Side-chain changes in a nanobody against an Escherichia coli DUF1436 protein

A glutamate stood out on one strand of the target, a DUF1436 domain-containing protein from Escherichia coli. In the starting model, the nanobody's CDR3 met it with a salt bridge, a hydrogen bond and an aromatic ring. All structures and binding outcomes here were computed, not measured, and may be mistaken.

Target sequence: MNSVKHFPVGCITEVYEYKDYFWVIEKSFQVWPDEGGPTERVALAGSLPVHCTSKDIGDVCLKALLNFNSQKPPYKPWELTELRKLFCSWVGVKNWNSFYKNARYVWVMGDNLGKVEIIPVDNCNLFPYETGINDSAIYVDNGFDSEGLGSGIFKAFKYATNHPDRKK

Starting nanobody: EVQLVESGGGLVQAGGSLRLSCAASGFTFSSNRMTWYRQAPGKEREWVAAISARGTTYYADSVKGRFTISRDNSKNTVYLQMNSLKPEDTAVYYCNVFRLGDNGFFRSYWGQGTQVTVSS

Predicted structure:
Amino acid sequence: MNSVKHFPVGCITEVYEYKDYFWVIEKSFQVWPDEGGPTERVALAGSLPVHCTSKDIGDVCLKALLNFNSQKPPYKPWELTELRKLFCSWVGVKNWNSFYKNARYVWVMGDNLGKVEIIPVDNCNLFPYETGINDSAIYVDNGFDSEGLGSGIFKAFKYATNHPDRKK
Amino acid sequence: EVQLVESGGGLVQAGGSLRLSCAASGFTFSSNRMTWYRQAPGKEREWVAAISARGTTYYADSVKGRFTISRDNSKNTVYLQMNSLKPEDTAVYYCNVFRLGDNGFFRSYWGQGTQVTVSS
């Protein structure tokens, strides 16, 4: 039997939902190729209509996890204007604030046993800003099963929230 | 359990100085990169400075030459010395570490933040 399939150390991808589409984002370490620290968005792995199948979104997400840290970030982490312009070019929007304030998303993380943890995000514009809803985490025992991975992503989106102008 | 506690914030006049501290516990501090972020109301969190386990330092262009990040591994503490402060430095400053969590997945850990206010 071949060795157990596994994901790159520290791998993460983000799946955004905005205006009837999912957008799957590849990431790398901000200090590349360092094996630790915060991550940065480096590429669009793919986009899909929200009525796509579990396998469809799972395939794209699996590719993004396996490509983790494969690219050097194109900008420094403090070059926010350039990073936002780049992201906007992937999604096809001109206004970062409009996208970000209205998007929902999940964090998708793989481990060294091929398992995946999916954290729905509270994308809130009030302090504290965007926070993982850890109590609603979804676990996928085999992240290499695209159908199961995609089903987990859909489940996590049931808990993801967007509260850009939440008062009180 | 990973804990990060920031301190040293306050009100200071433009041109002044402050020293922030971040006391860390619950992980092997000496093996981890530590990062300072800041966030002004209504804005996204902004990366400020980082220090690697080996002591290599990195700075945002907006603070380079004015801020100095350092660490004391014997005290499990990372510092941010902020000189020549400007009103645009006004923000809540957060300490961060990104490391392997107890469940085997990487996590980003944040402190509660410390307020820095720079008056003109």

Numbering runs sequentially along each chain and follows no antibody scheme. That glutamate was target Glu117, and its binder partners were Arg107, Asn103 and Phe105. Elsewhere, binder Arg33 and Tyr58 reached the target loop around Val31, while the framework lay against target Trp78 and Arg84. Each mutant was made from, and compared with, the best design so far, called the parent.

1. F105Y with F106M made predicted binding far weaker, and the parent was kept. In CDR3, Phe105 had rested on target Met109 to Asp111, Lys115 to Glu117 and Tyr139, while Phe106 covered target Val9 and Gly10. The mutant could not be placed reliably. An added hydroxyl might have suited the first patch poorly, or flexible methionine the second.

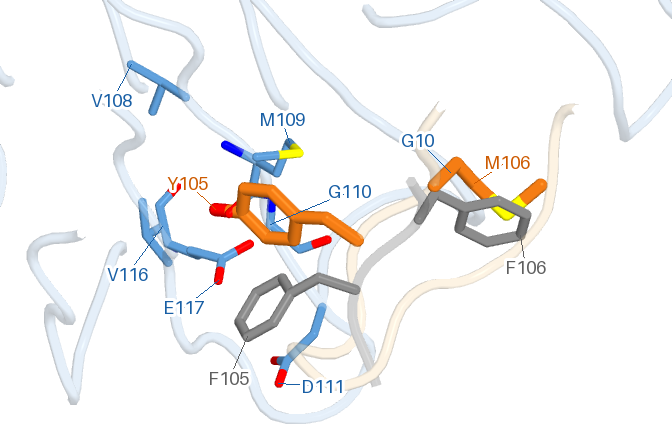
F105Y and F106M are overlaid on the parent's pose near target Gly10, Met109 and Glu117, with old side chains gray, new ones orange and target residues blue. In every panel, a dashed line is a polar contact in that particular model; a bond that most other predictions lack is treated as absent in the text.

2. R33K with F105G came out far behind in the prediction and was dropped. Arg33 in CDR1 had formed a salt bridge with target Asp34 and a hydrogen bond to the backbone of target Gly36. Lysine kept the charge with less hydrogen-bonding capacity, and glycine removed the Phe105 ring entirely. Lost packing was a plausible cause, but no dependable model emerged to check it.

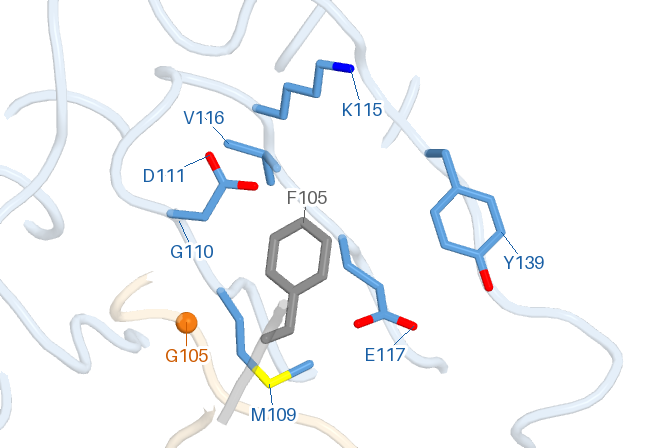
F105G is shown with target Met109, Val116, Glu117 and Tyr139.

3. For N96D with F105I, predicted binding was much weaker, so the parent stayed. Asn96 in CDR3 had only grazed target Pro38, and the mutant's position was uncertain. Aspartate added a charge with no evident partner, while branched isoleucine may have been a poor replacement for a flat ring.

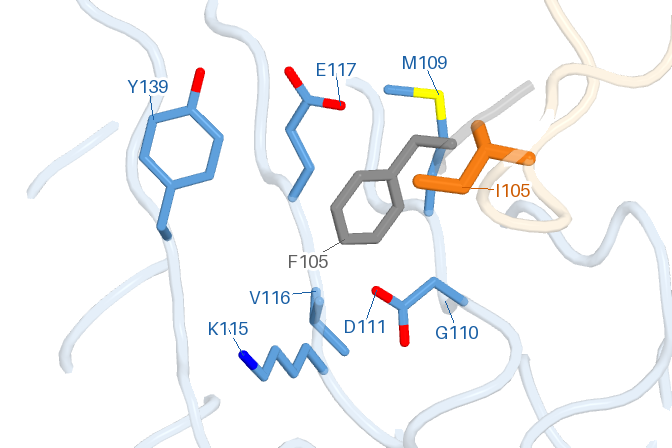
F105I appears beside target Met109, Asp111 and Val116.

4. A53S with Y58K, both in CDR2, came out ahead in the prediction and became the parent. Ala53 had made no consistent contact, whereas Ser53 hydrogen-bonded to target Glu35 through both backbone and side chain. Lys58 kept the tyrosine's contact with target Val31 and also reached Trp32. Binder Ala50 and Arg33 settled against that tryptophan too, although Arg33 lost its salt bridge. A hydroxyl suits a carboxylate well, but the new packing could also have supplied the gain.

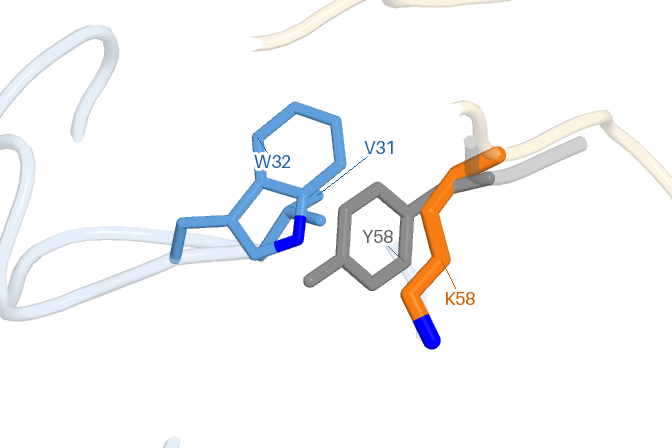
Y58K is shown with target Val31 and Trp32.

5. R33M with A50W weakened predicted binding greatly and was discarded. Binder Arg33 had donated hydrogen bonds to the target backbone at Trp32 and Gly36, which a methionine side chain cannot do. Ala50 in CDR2 already touched target Trp32, so a bulky indole may have had no room. Without a trustworthy pose, both explanations remained inferences.

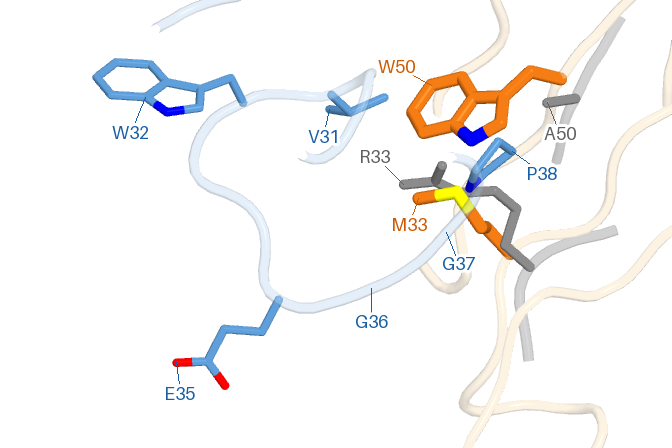
R33M and A50W appear near target Trp32, Glu35 and Gly36.

6. With S53R and F105Y, the prediction put the mutant far behind, and neither was kept. Arginine replaced the small serine that had bonded to target Glu35, and tyrosine again altered the ring lying near target Met109 and Val116. No reliable complex resulted. Both mutants carrying Tyr105 had now fared badly, though neither tested it alone.

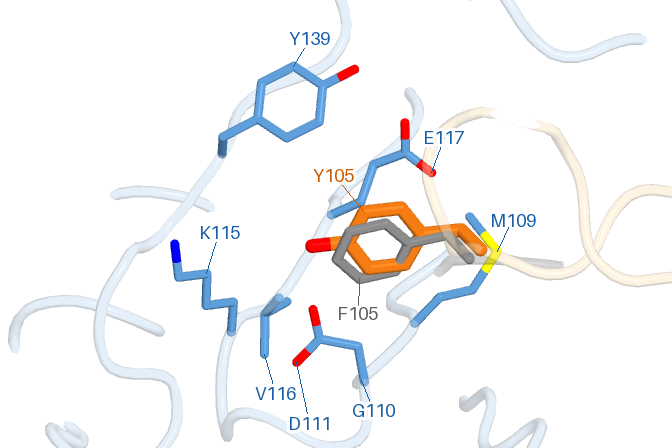
F105Y is drawn with target Met109, Val116 and Tyr139.

7. K58Y with F105R gave far weaker predicted binding, leaving the parent in place. The first substitution removed the lysine lying on target Val31 and Trp32, and the second put a charge on the partly hydrophobic patch under binder Phe105. The new contacts could not be established. Since the starting design had accommodated Tyr58, the arginine seemed the likelier cause.

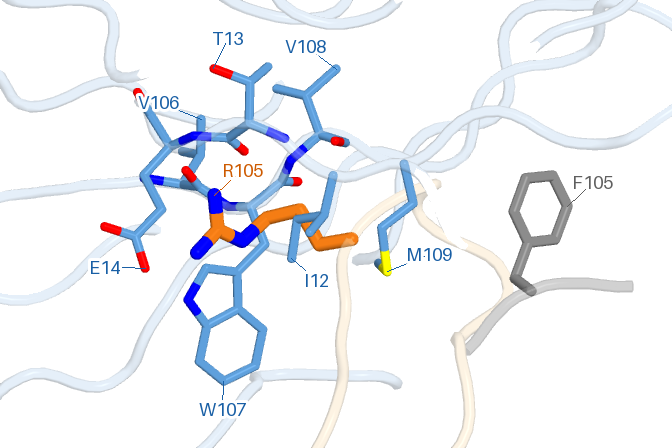
F105R is overlaid on the parent's pose near target Ile12, Glu14, Trp107 and Met109.

8. R33P with R54S made predicted binding stronger, and both were carried forward. Pro33 gave up the arginine's hydrogen bonds to the target backbone and sat against target Trp32 and Glu35. In CDR2, Arg54 had only brushed that glutamate, but Ser54 hydrogen-bonded to it. Framework Gln39 also gained a hydrogen bond and packing with target Tyr129. Compact side chains apparently fitted this loop better, even though binder Lys58 now lay near the like charge of target Lys76.

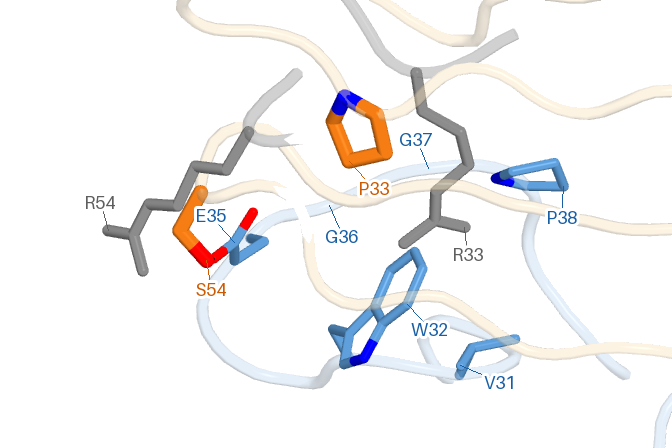
R33P and R54S are shown with target Trp32, Glu35 and Gly36.

9. I51N with Y59F left predicted binding about the same, and the parent was retained. Before and after, these CDR2 positions made only glancing contact, 51 with target Trp32 and 59 with target Trp78. That probably explained why their polarity mattered little.

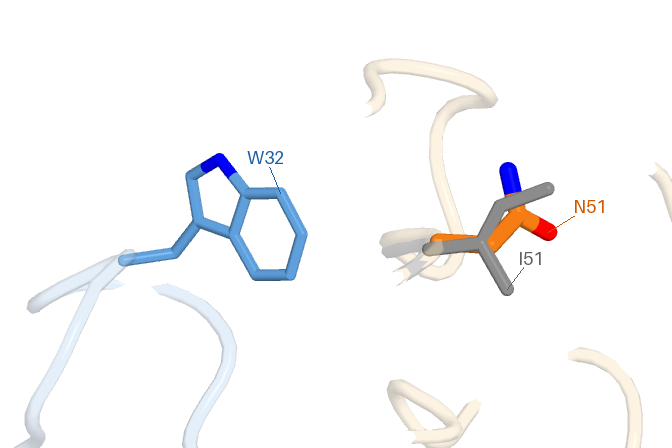
I51N appears beside target Trp32.

10. S31D with F105R came out behind in the prediction and was not adopted. Position 31 in CDR1 had no stable contact in either form. Arg105 formed salt bridges with target Asp111 and Glu117 but lost the ring's contacts with Met109, Val116 and Tyr139, among others. CDR3 gained backbone hydrogen bonds, while its Phe98 slipped off target Phe29 and Thr39. The new polar contacts seemingly did not repay the lost packing.

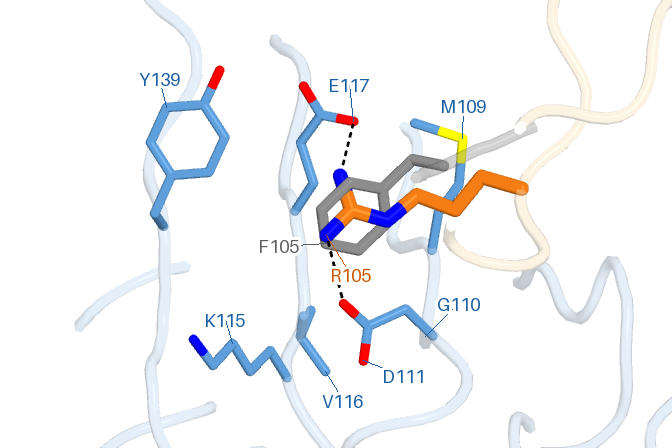
F105R is shown with target Met109, Asp111 and Glu117.

11. P33I with F106L finished about level in the prediction, so the parent stood. Ile33 kept the proline's contacts with target Trp32 and Glu35 and also touched Gly37. Leu106 stayed on target Gly10 and exchanged Val9 for Ile12 and Met109, while binder Phe98 and Arg45 lost some packing. Both positions appeared to accept another nonpolar side chain.

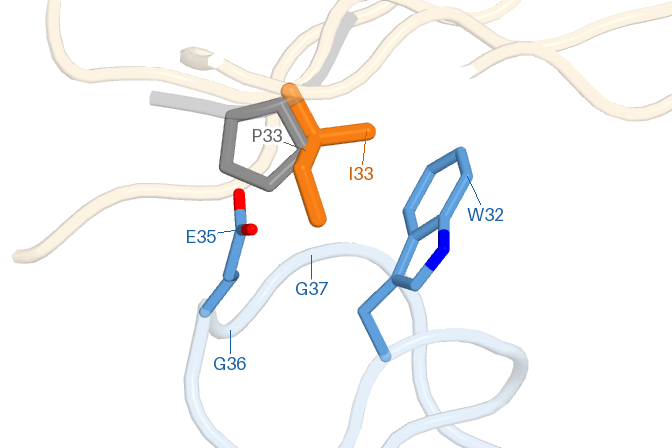
P33I is drawn with target Trp32, Glu35 and Gly37.

12. Predicted binding was stronger for F29I with T56S, which became the parent. Binder position 29 in CDR1 had no lasting target contact either way, and Ser56 in CDR2 lay on target Trp32 as threonine had. The gains were nearby, where binder Ser52 and the Ser54 backbone made new hydrogen bonds to target Glu35. Removing a methyl group may have let CDR2 settle closer, although an indirect effect of Ile29 was also possible.

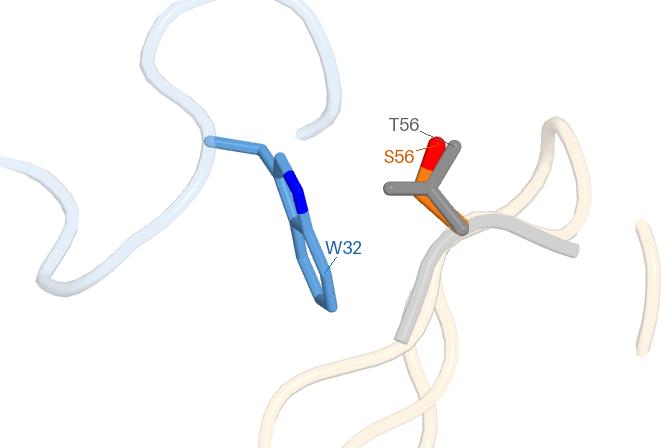
T56S appears beside target Trp32.

13. P33R with S56T, which restored two starting residues, fell far behind in the prediction and was dropped. Both still touched target Trp32, and Arg33 regained its bond to the backbone of target Gly36. However, binder Ser52 and Ser54 lost their hydrogen bonds to target Glu35. One or both larger side chains probably disturbed that network, so the cost showed up at residues that had not been changed.

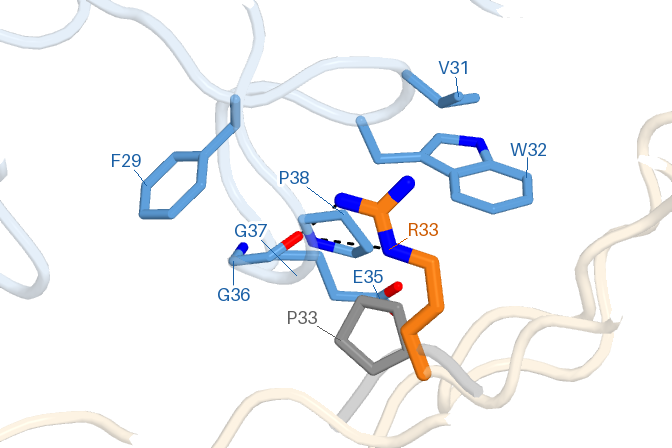
P33R is shown with target Trp32, Glu35, Gly36 and Pro38.

14. I51V with K58I made no appreciable difference to predicted binding, and the parent remained. Binder position 51 stayed at the fringe of target Trp32. Ile58 covered target Val31, Trp32 and Trp78 as lysine had, without the like charge near Lys76. This suggested that the lysine contributed mainly through its hydrocarbon portion.

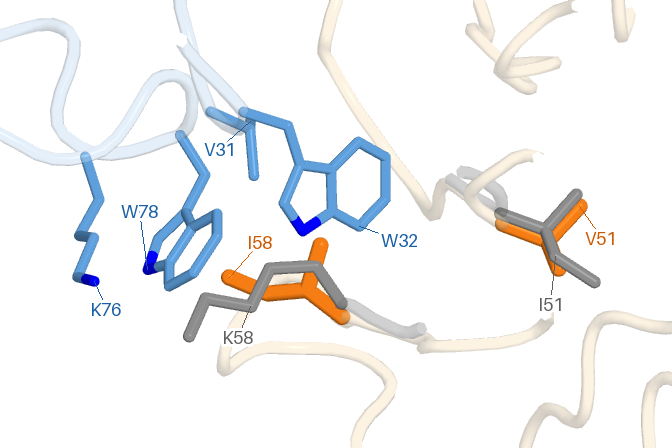
K58I and I51V are drawn with target Val31, Trp32, Lys76 and Trp78.

15. S53N with T57L roughly tied with the parent in the prediction and was not kept. Asn53 preserved the bond from its own backbone to target Glu35, and replaced the serine's side-chain bond with one to the glutamate's backbone. Position 57 in CDR2 still hardly reached target Trp32. One small polar residue apparently stood in for another.

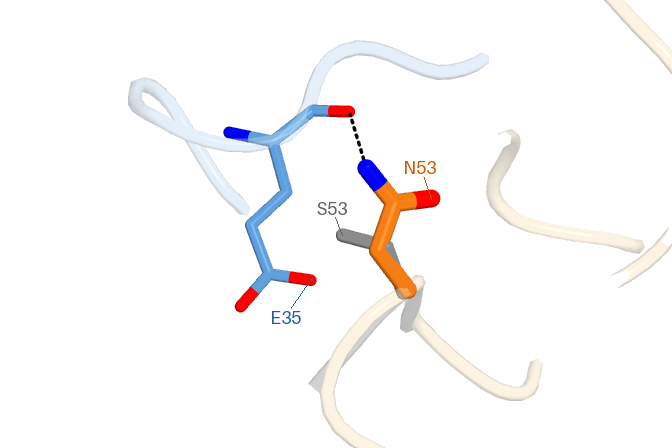
S53N appears beside target Glu35.

16. After I51F with T57V, predicted binding was essentially unchanged, and the parent was kept. Both CDR2 positions only skimmed target Trp32 before and after, so the more hydrophobic surface presumably had nothing new to cover.

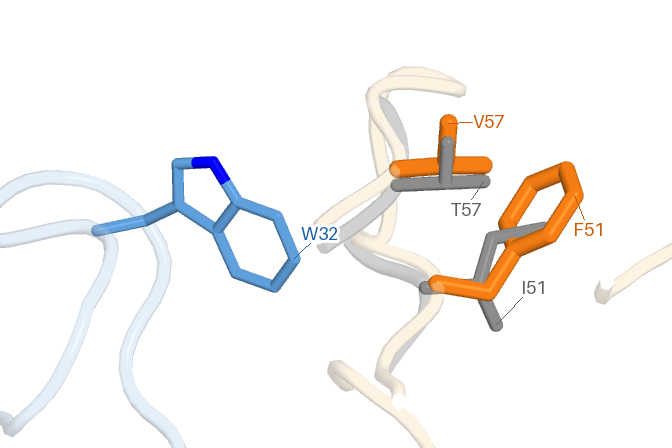
I51F and T57V are shown with target Trp32.

The best design overall was mutant 12, carrying F29I, R33P, A53S, R54S, T56S and Y58K. It came out far ahead of the start in the prediction, with a confidently modelled interface.

Final nanobody: EVQLVESGGGLVQAGGSLRLSCAASGFTISSNPMTWYRQAPGKEREWVAAISSSGSTKYADSVKGRFTISRDNSKNTVYLQMNSLKPEDTAVYYCNVFRLGDNGFFRSYWGQGTQVTVSS

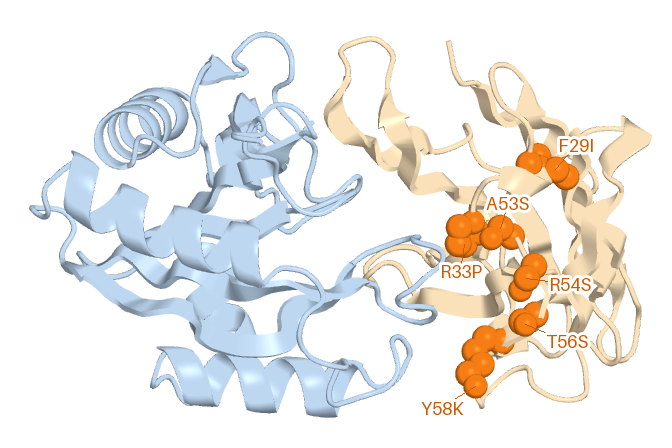
The whole final complex is shown with the target pale blue, the binder pale orange and the side chains that differ from the start as orange spheres.

Against this target, the predictions favored small hydrogen-bond donors around target Glu35, supplied by serines at binder positions 52, 53 and 54, with asparagine tolerated at 53. Around target Trp32, they favored proline or isoleucine at binder position 33, small residues at 50 and 56, and lysine or isoleucine at 58. In CDR3 they favored Phe105 on the patch around target Met109 and Val116, with phenylalanine or leucine at 106. Binder Asn103 and Arg107 at target Glu117, and framework Glu44 and Trp47 at target Arg84 and Trp78, also carried the modelled interface but were never varied. Binder positions 51, 57 and 59 mattered little.

The changes to avoid were replacing binder Phe105, even to gain salt bridges, and crowding the target's Trp32 to Glu35 loop with long or bulky side chains at binder positions 33, 50 or 53. Because every mutant carried a pair of substitutions, each of these single-position preferences remained an inference.